Target, a lysozyme inhibitor LprI-like N-terminal domain-containing protein from Bacteroidota (the sequence may be one domain of it): MAQRMKIDNTIVGMNKAIQEMSSAYDQLLNKYYNRLLKLLKPQDKATLVTTQKDWLQFRDTESKLIRTLSKDEYSGGGTIKSNIITSSYADLVVKRCIDIFNYYNNIVQSSK
Starting binder, a nanobody: EVQLVESGGGLVQAGGSLRLSCVASGITLRTAFIAWYRQPPGNERDWVATILESRTRYADSVKGRFTVSRDNAKNTLYLQMNSLEPEDTATYYCWDVETEIWGQGTLVTVSS

Folding the sequences together gives this model.
């Protein structure tokens, strides 16, 4: 749904489209995280919960670093800095999404 | 309405190659989370490959032989299958991870 919104070529429009895409992938990530959690034995659930909490913290601190490195003193300047920050955030979510799906899928495939 | 239509299946000798297509309507494949599955005769569906953005994952049984690619202008996903073996005989499906919609499948038969 989010990836079907109209394309707006302004910096604000590009950021909105990237943010909506990130939100869609985040929802999908949470869906498969919960499915994976349900497949684990009770004694193993804590490992997944802990790694997901650590990943959320990493996501937030990495995003903060990217914002810091986008300052003029490190990157030169320009009107597209907010797009770089937003795109980097989206990529963190994409990578986690496919990894969590793969973990879930490997268990499902093994249990056949 | 989301629809996925596979094509390109057929009879091929062992060692041969085949390229499958998955044409999508109702979703934009550029940002979609898509997987290839296969169902050997008399067996359950097995995962083959996954693609999201530029990231791909492959089942161990097909690594190095199968490649997923996309043509965004045609809204089409491809599965290039090389060095085919009789064990690759199956109906091949594409599947949208978000909507959980399956295509109708295309049959690949690999003769020895």
């Amino acid at each position: 749904m989010a990836q079907r919104m109209k394309i707006d070529n302004t910096i604000v429009g590009m950021n909105k489209a990237i943010q909506e895409m990130s939100s869609a992938y985040d929802q999908l990530l949470n869906k498969y995280y919960n499915r994976l959690l349900k497949l684990l034995k009770p004694q193993d659930k804590a490992t997944l919960v802990t790694t997901q909490k650590d990943w959320l913290q990493f996501r937030d601190t990495e995003s903060k670093l990217i914002r810091t490195l986008s300052k003029d003193e490190y990157s030169g300047g320009g009107t597209i800095k907010s797009n770089i920050i937003t795109s980097s955030y989206a990529d963190l979510v994409v990578k986690r999404c496919i990894d969590i799906f793969n973990y879930y899928n490997n268990i499902v495939q093994s249990s056949k | 309405e989301v629809q996925l239509v596979e094509s390109g299946g057929g009879l091929v000798q062992a060692g041969g190659s085949l390229r499958l297509s998955c044409v999508a309507s109702g979703i934009t494949l550029r940002t979609a989370f898509i997987a290839w599955y296969r169902q050997p005769p008399g067996n359950e569906r097995d995962w083959v490959a996954t693609i999201l953005e530029s990231r791909t994952r492959y089942a161990d049984s097909v690594k190095g032989r199968f490649t997923v690619s996309r043509d965004n202008a045609k809204n089409t996903l491809y599965l290039q299958m090389n060095s085919l073996e009789p064990e690759d005989t199956a109906t091949y499906y594409c599947w949208d991870v978000e909507t959980e919609i399956w295509g109708q499948g295309t049959l690949v038969t690999v003769s020895s």

Residues are numbered sequentially along each chain as shown, not by an antibody scheme. The poses and outcomes below all come from computation: a model built each interface and its binding was predicted from that, with nothing measured in a laboratory.

The site lies almost entirely on the target's helices. Its middle is greasy, formed by Met21, Ala24, Tyr25, Leu28, Val94, Cys97, Ile98 and Phe101. Charged residues surround it: Lys31 and Arg35 on one helix, Asp91, Lys95 and Asp99 on another, and Lys112 in a loop. In the starting model, the binder's Phe33 (CDR1), Thr50 and Leu52 (CDR2) and Trp95 and Val97 (CDR3) meet the greasy part. Binder Arg55 pairs with target Asp91, Arg57 with Asp99, and Glu100 with Lys31 and Arg35. The binder's framework adds Tyr37, hydrogen-bonded to Asn105, Asp46, in a salt bridge with Lys112, and Trp47, packed against Asn105 and Gln109. Each step below changed one or two binder residues in the running best, which at first was the starting design.

The first step was R57H, in CDR2. The modelled interaction got much weaker, and the running best stayed as it was. Arg57 had formed a salt bridge with the target's Asp99 while lying against Ile98 and Asn102. With histidine, the model could not place the binder with confidence. Histidine is shorter and mostly uncharged at neutral pH, so it was probably a poor partner for Asp99.

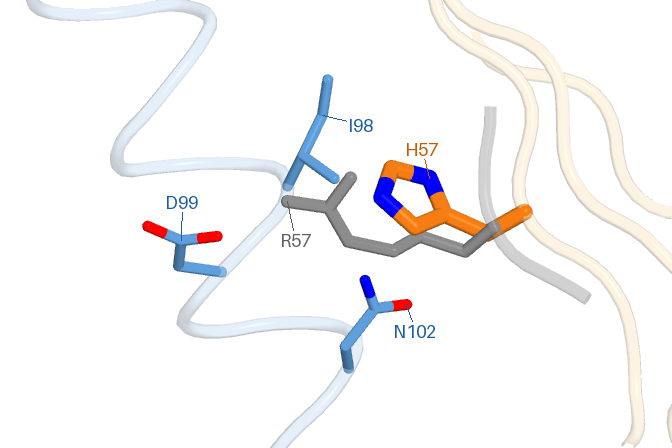
R57H, with the old side chain in gray, the new one in orange and the target's Ile98, Asp99 and Asn102 in blue. In every panel, a dashed line is a polar contact in that particular model; only those that persist from model to model count as bonds in the text.

Next came V97I, in CDR3. This too was predicted to bind far more weakly, and it was dropped. Val97 had nestled against the target's Tyr32 and Phe101. Isoleucine is just as greasy but slightly larger, and its pose was not reliable either. A likely reason is that there was little spare room around this side chain.

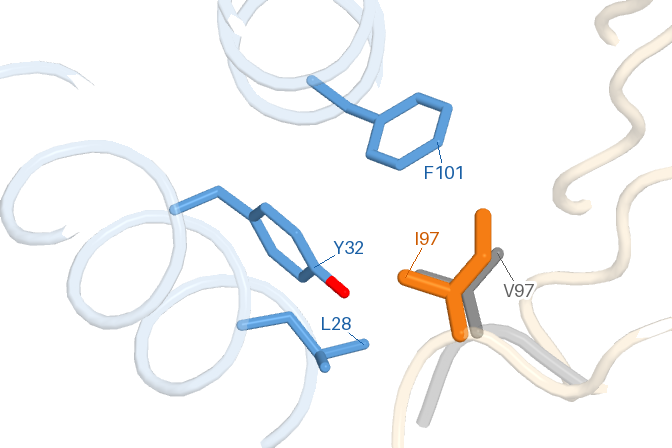
V97I beside the target's Leu28, Tyr32 and Phe101.

T31Q, in CDR1, left the predicted binding about level, so the running best did not change. Thr31 had touched the target's Met21, and its backbone had hydrogen-bonded to Tyr25. Glutamine kept both contacts. The backbone bond does not depend directly on which side chain is present, which may be why the swap mattered so little.

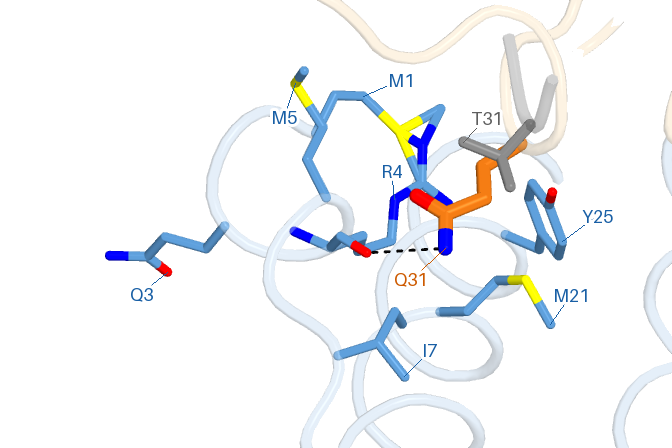
T31Q with nearby target residues, including Met21 and Tyr25.

F33Y, also in CDR1, was predicted to bind much more weakly and was not kept. Phe33 had sat among Leu28, Cys97, Ile98 and Phe101, the heart of the target's greasy patch. Tyrosine has nearly the same shape but carries a hydroxyl, and the model lost its confident placement. The inference is that a polar group was costly in such oily surroundings.

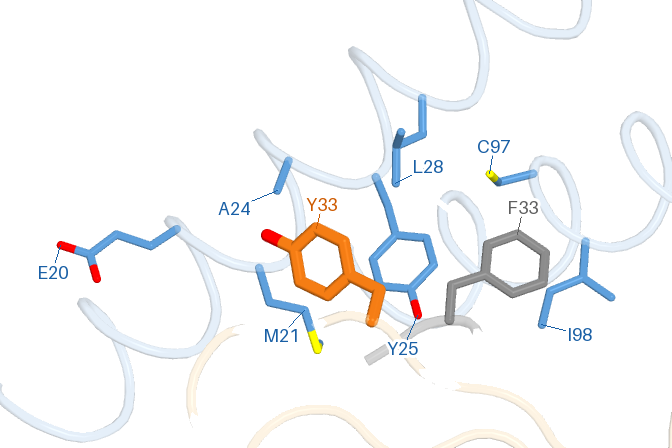
F33Y near the target's Tyr25, Leu28, Cys97 and Ile98.

The following step paired G26D in CDR1 with E100L in CDR3. The modelled interaction weakened greatly, and the pair was set aside. Gly26 had no steady contact with the target, whereas Glu100 had bridged the positive Lys31 and Arg35. Leucine cannot form those salt bridges, a plausible cause of the drop, but the two mutations were not tested apart here. No trustworthy pose emerged for the pair.

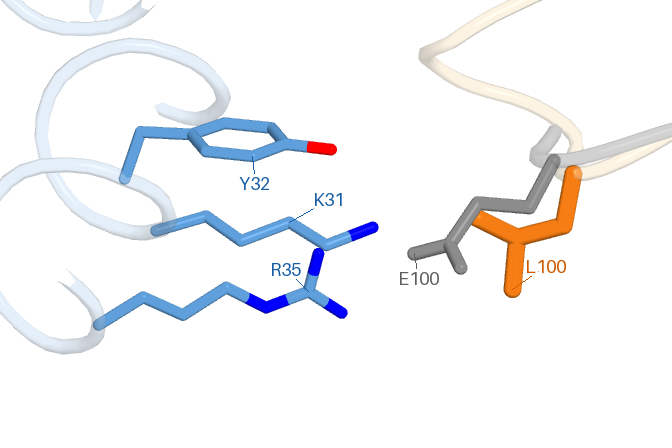
E100L laid onto the earlier design's pose, with the target's Lys31, Tyr32 and Arg35.

F33D in CDR1 was then combined with R55N in CDR2. The pair was predicted to bind far more weakly, so the starting design remained the running best. Phe33 had filled the greasy patch, and Arg55 had paired with the target's Asp91 while resting on Lys95 and Ile98. A negative charge among oily residues is likely to be unfavourable, and asparagine has no charge to offer Asp91. The model gave no dependable pose, and the two effects cannot be separated.

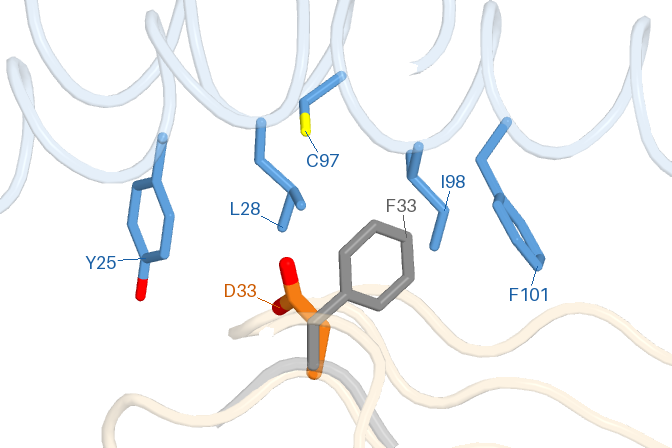
F33D laid onto the earlier design's pose, with the target's Tyr25, Leu28, Cys97, Ile98 and Phe101.

E98W, in CDR3, came out about equal to the running best and was not carried forward. Glu98 had only rested against the target's Leu28. Tryptophan reached Ala24 and Tyr25 as well, but contacts elsewhere loosened: Thr31 let go of Met21, and both Phe33 and Leu52 let go of Cys97. The local gain may have been offset by those losses.

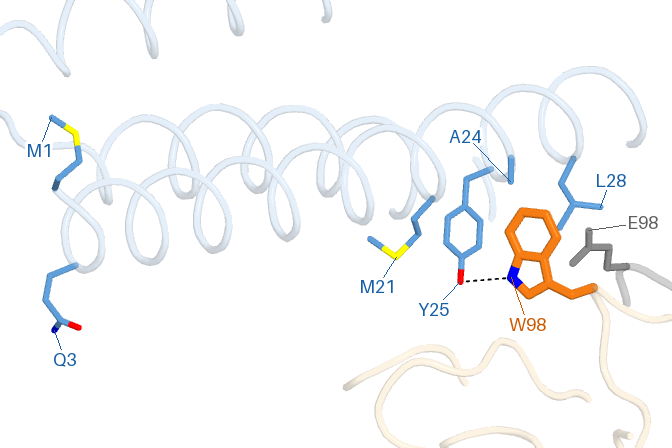
E98W with the target's Ala24, Tyr25 and Leu28 among the residues drawn.

T31P returned to CDR1, and the prediction hardly moved; the design was not adopted. Proline still touched the target's Met21, added a contact with Tyr25 and kept the backbone hydrogen bond to Tyr25. As with glutamine, the preserved backbone bond may account for the small effect.

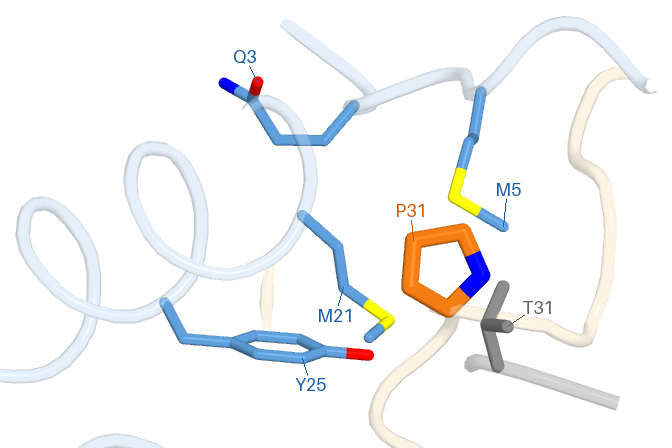
T31P with the target's Gln3, Met5, Met21 and Tyr25.

E98F, in CDR3, was predicted to bind more tightly, and it became the new running best. Where Glu98 had met only Leu28, phenylalanine lay against Ala24, Tyr25 and Leu28. A greasy ring probably suits this surface better than a charged group. Tryptophan had made the same local contacts without a gain, and this design also lost some packing by Thr31, Phe33 and Thr50, so contacts alone do not explain why phenylalanine did better.

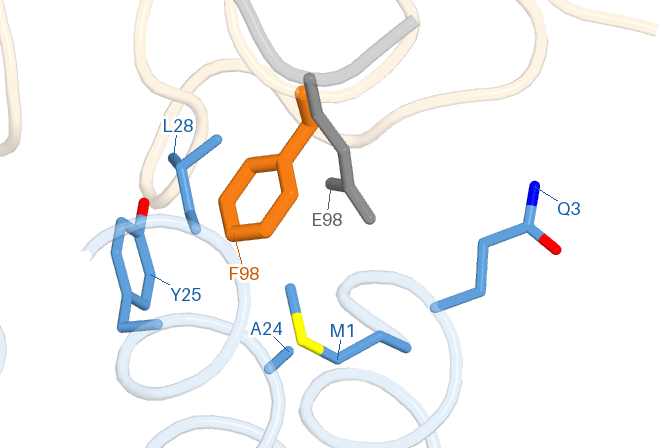
E98F with the target's Ala24, Tyr25 and Leu28 among the residues drawn.

With Phe98 in place, T31Y was tried in CDR1. Predicted binding stayed about the same, and the running best was retained. In this background, Thr31 had kept only its backbone hydrogen bond to the target's Tyr25. Tyrosine preserved that bond and added packing against Met5, a contact that seems to have been worth little.

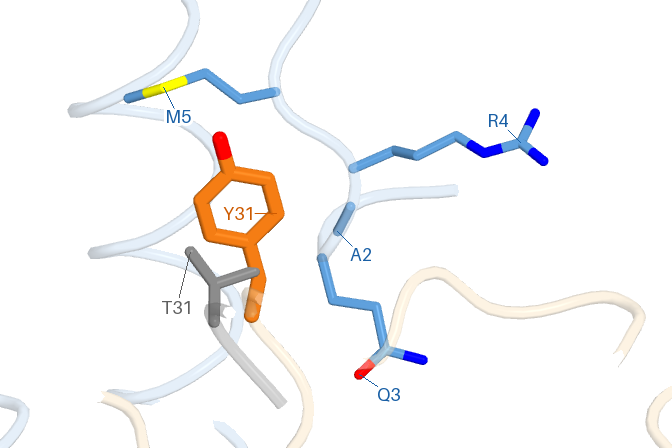
T31Y with the target's Ala2, Gln3, Arg4 and Met5.

T31Y was then joined by R55I, in CDR2. This design was predicted to bind more weakly and was rejected. Tyr31 touched the target's Met5 and Met21, and Ile55 lay on Lys95 and Ile98, where Arg55 had rested on Ile98 alone. Phe33 and Thr50 gained packing too. Since T31Y by itself had been neutral, R55I is the probable source of the loss, though the contacts do not show why. Isoleucine's lack of any polar group at this charged edge is one possibility.

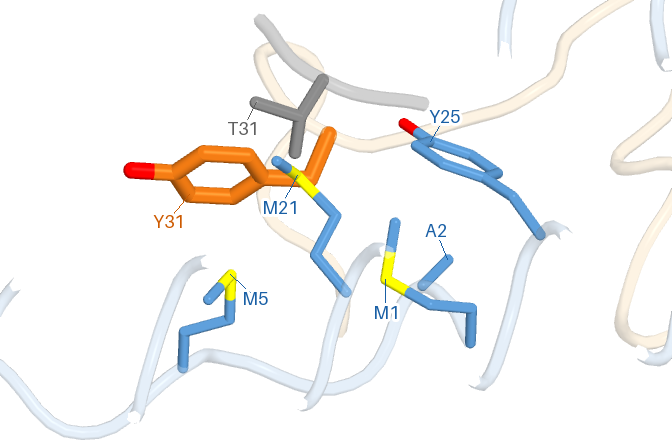
T31Y, from the design that also carried R55I, with the target's Met5, Met21 and Tyr25 among the residues drawn.

F33M, in CDR1, made the modelled interaction much stronger, and it replaced the running best. Phe33 had packed against the target's Tyr25, Leu28, Ile98 and Phe101; methionine gave up Tyr25 and took on Cys97. Around it, Thr31 met Met21, Ala35 met Phe101 and Thr50 met Ile98. Methionine is greasy yet flexible, so it may fit this patch more easily than a rigid ring.

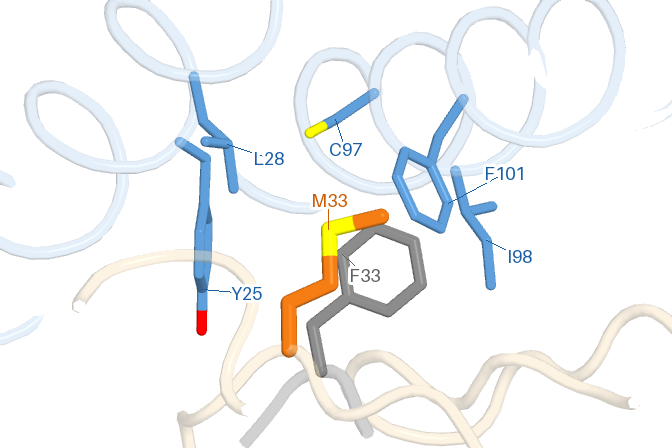
F33M with the target's Tyr25, Leu28, Cys97, Ile98 and Phe101.

V97W, in CDR3, was predicted to bind far more weakly, leaving the Met33 design in front. Val97 had packed against Leu28, Tyr32 and Phe101. Tryptophan kept those neighbours and added Cys97 and Ile98, but the whole pose shifted. Thr31 lost both its packing on Met21 and its backbone bond to Tyr25, and Met33 lost Cys97. The bulk of tryptophan probably pushed the binder out of its better position.

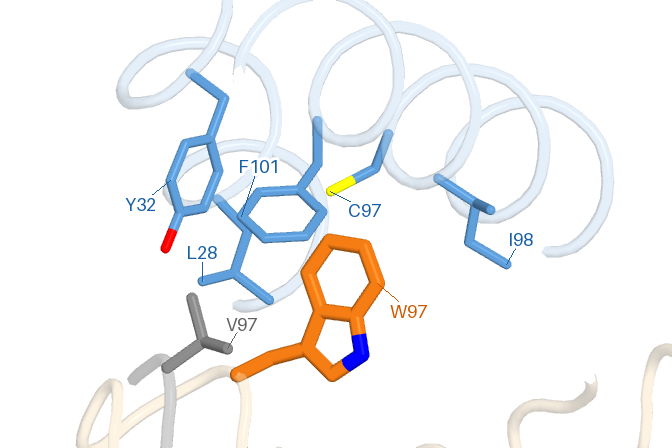
V97W with the target's Leu28, Tyr32, Cys97, Ile98 and Phe101.

T28V in CDR1 and L52Y in CDR2 were made together. The result was a much weaker predicted interaction, and neither was kept. Thr28 had no steady contact with the target, while Leu52 had packed against Tyr25, Val94, Cys97 and Ile98. Tyrosine would bring bulk and a hydroxyl to that greasy spot, which may have hurt. Still, the pair was never split, and its pose was too uncertain to settle the matter.

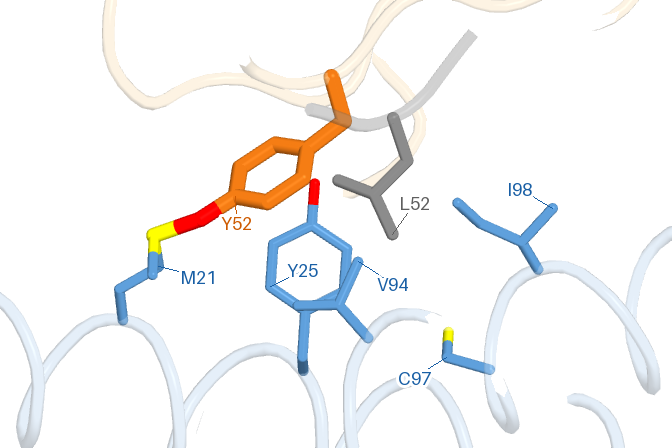
L52Y with the target's Met21, Tyr25, Val94, Cys97 and Ile98.

E100D, in CDR3, was also predicted to bind far more weakly, and the running best held. Glu100 had formed salt bridges with the target's Lys31 and Arg35. Aspartate carries the same charge on a shorter side chain, yet no confident placement came back. Charge alone was evidently not enough in the model; the reach of glutamate probably mattered too.

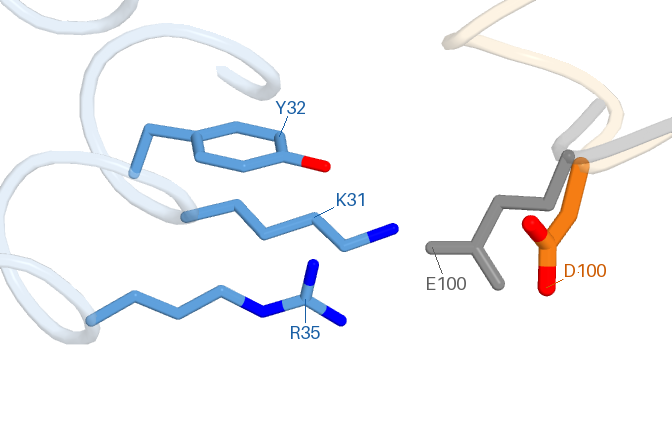
E100D laid onto the earlier design's pose, with the target's Lys31, Tyr32 and Arg35.

R55Q in CDR2 was paired with W95M in CDR3. Together they were predicted to bind more tightly, and the double mutant became the running best. Arg55 had paired with the target's Asp91 and rested on Lys95 and Ile98; glutamine kept only Ile98. Trp95 had packed on Phe101, whereas methionine held no steady contact. The contacts thus shrank while the prediction improved, so they do not explain the gain, and it cannot be assigned to either mutation.

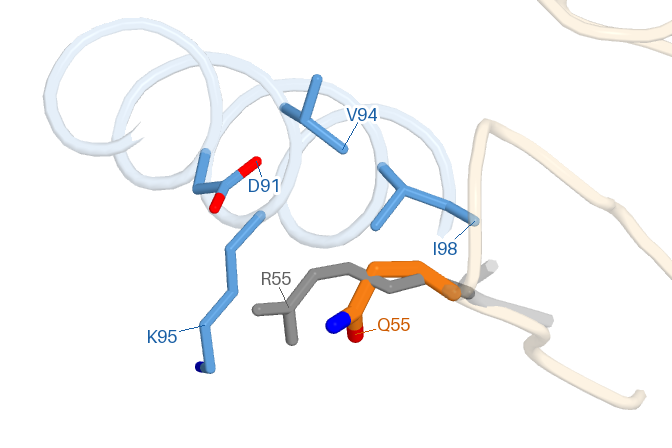
R55Q with the target's Asp91, Val94, Lys95 and Ile98.

Q55R, which restored the arginine in CDR2, was combined with F98M in CDR3. The prediction was essentially unchanged, and the pair was not adopted. Arg55 regained Lys95 but not the salt bridge with Asp91. Met98 touched the same Ala24, Tyr25 and Leu28 as Phe98 had. Elsewhere, Met33 gained a backbone hydrogen bond to Tyr25, while Glu53 lost its own bond to that residue. Such exchanges may roughly cancel.

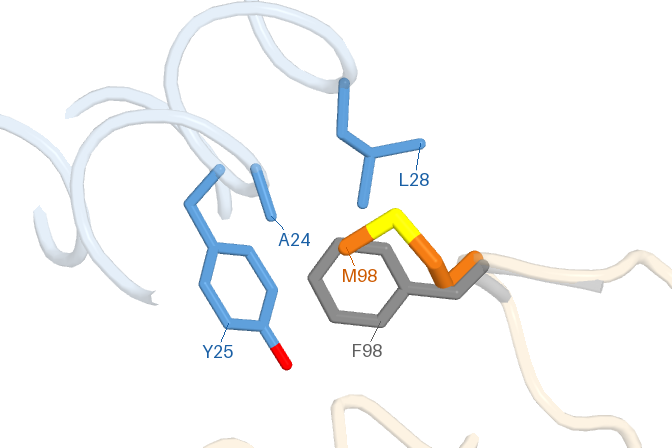
F98M with the target's Ala24, Tyr25 and Leu28.

T31W in CDR1 was tried alongside E53D in CDR2. Predicted binding again stayed level, so the running best was unchanged. Trp31 kept Met21 and the backbone bond to Tyr25, and added Met5. Asp53 still packed on Val94 but lost the hydrogen bond that Glu53 had made to Tyr25, and its negative charge sat close to the target's Asp91. A gain at one position may have masked a cost at the other.

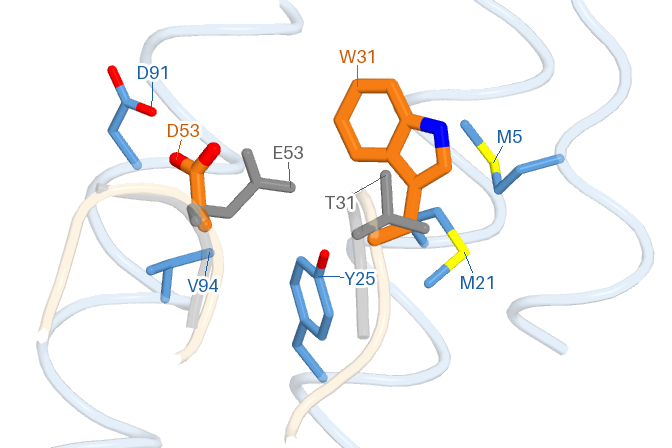
T31W and E53D with the target's Met5, Met21, Tyr25, Asp91 and Val94.

The best design overall is therefore the one that reached the front with R55Q and W95M. It carries F33M, R55Q, W95M and E98F, and its predicted binding is far stronger than that of the starting design.

Best design: EVQLVESGGGLVQAGGSLRLSCVASGITLRTAMIAWYRQPPGNERDWVATILESQTRYADSVKGRFTVSRDNAKNTLYLQMNSLEPEDTATYYCMDVFTEIWGQGTLVTVSS

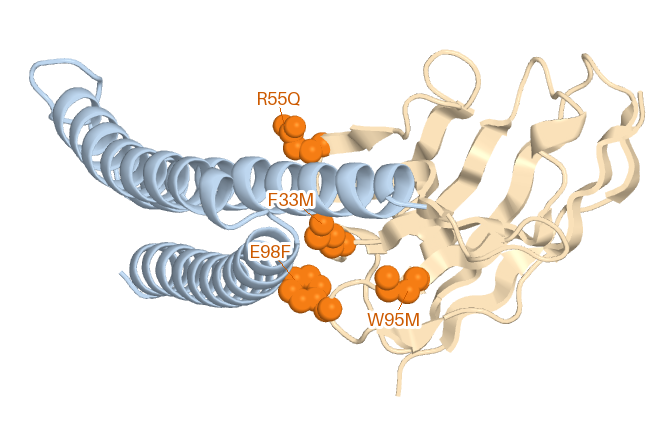
The whole final complex, with the target in pale blue, the binder in pale orange and the side chains that differ from the start as orange spheres.

What the predictions favor at this site is a greasy centre held in place by well-matched charges. Position 33 faces Leu28, Cys97, Ile98 and Phe101 and calls for an oily side chain: methionine did best, phenylalanine was workable, and tyrosine's added hydroxyl was costly. Position 97 wants something small and greasy, since both isoleucine and tryptophan failed there. Position 98, against Ala24, Tyr25 and Leu28, favors phenylalanine over glutamate; tryptophan brought no gain, and methionine looked acceptable, though it was tested only alongside another change.

At the charged edge, position 100 needs glutamate, with both its negative charge and its length, to meet Lys31 and Arg35. Position 57 needs arginine opposite Asp99, and histidine was no substitute. Position 55 is less clear: glutamine and arginine both appeared in good designs, while isoleucine probably did harm. Position 31 tolerates many side chains, perhaps because its main contribution is a backbone bond to Tyr25. Leu52 is best left alone until L52Y has been tested by itself, and the framework contacts with Asn105, Gln109 and Lys112 were never varied, so their importance remains open.

The things to avoid are polar or charged groups at position 33, extra bulk at position 97, and any loss of charge or reach at positions 57 and 100. A longer list of contacts is not a safe guide either: V97W touched more of the target locally and was predicted to be far worse, while R55Q with W95M touched less and was predicted to be better.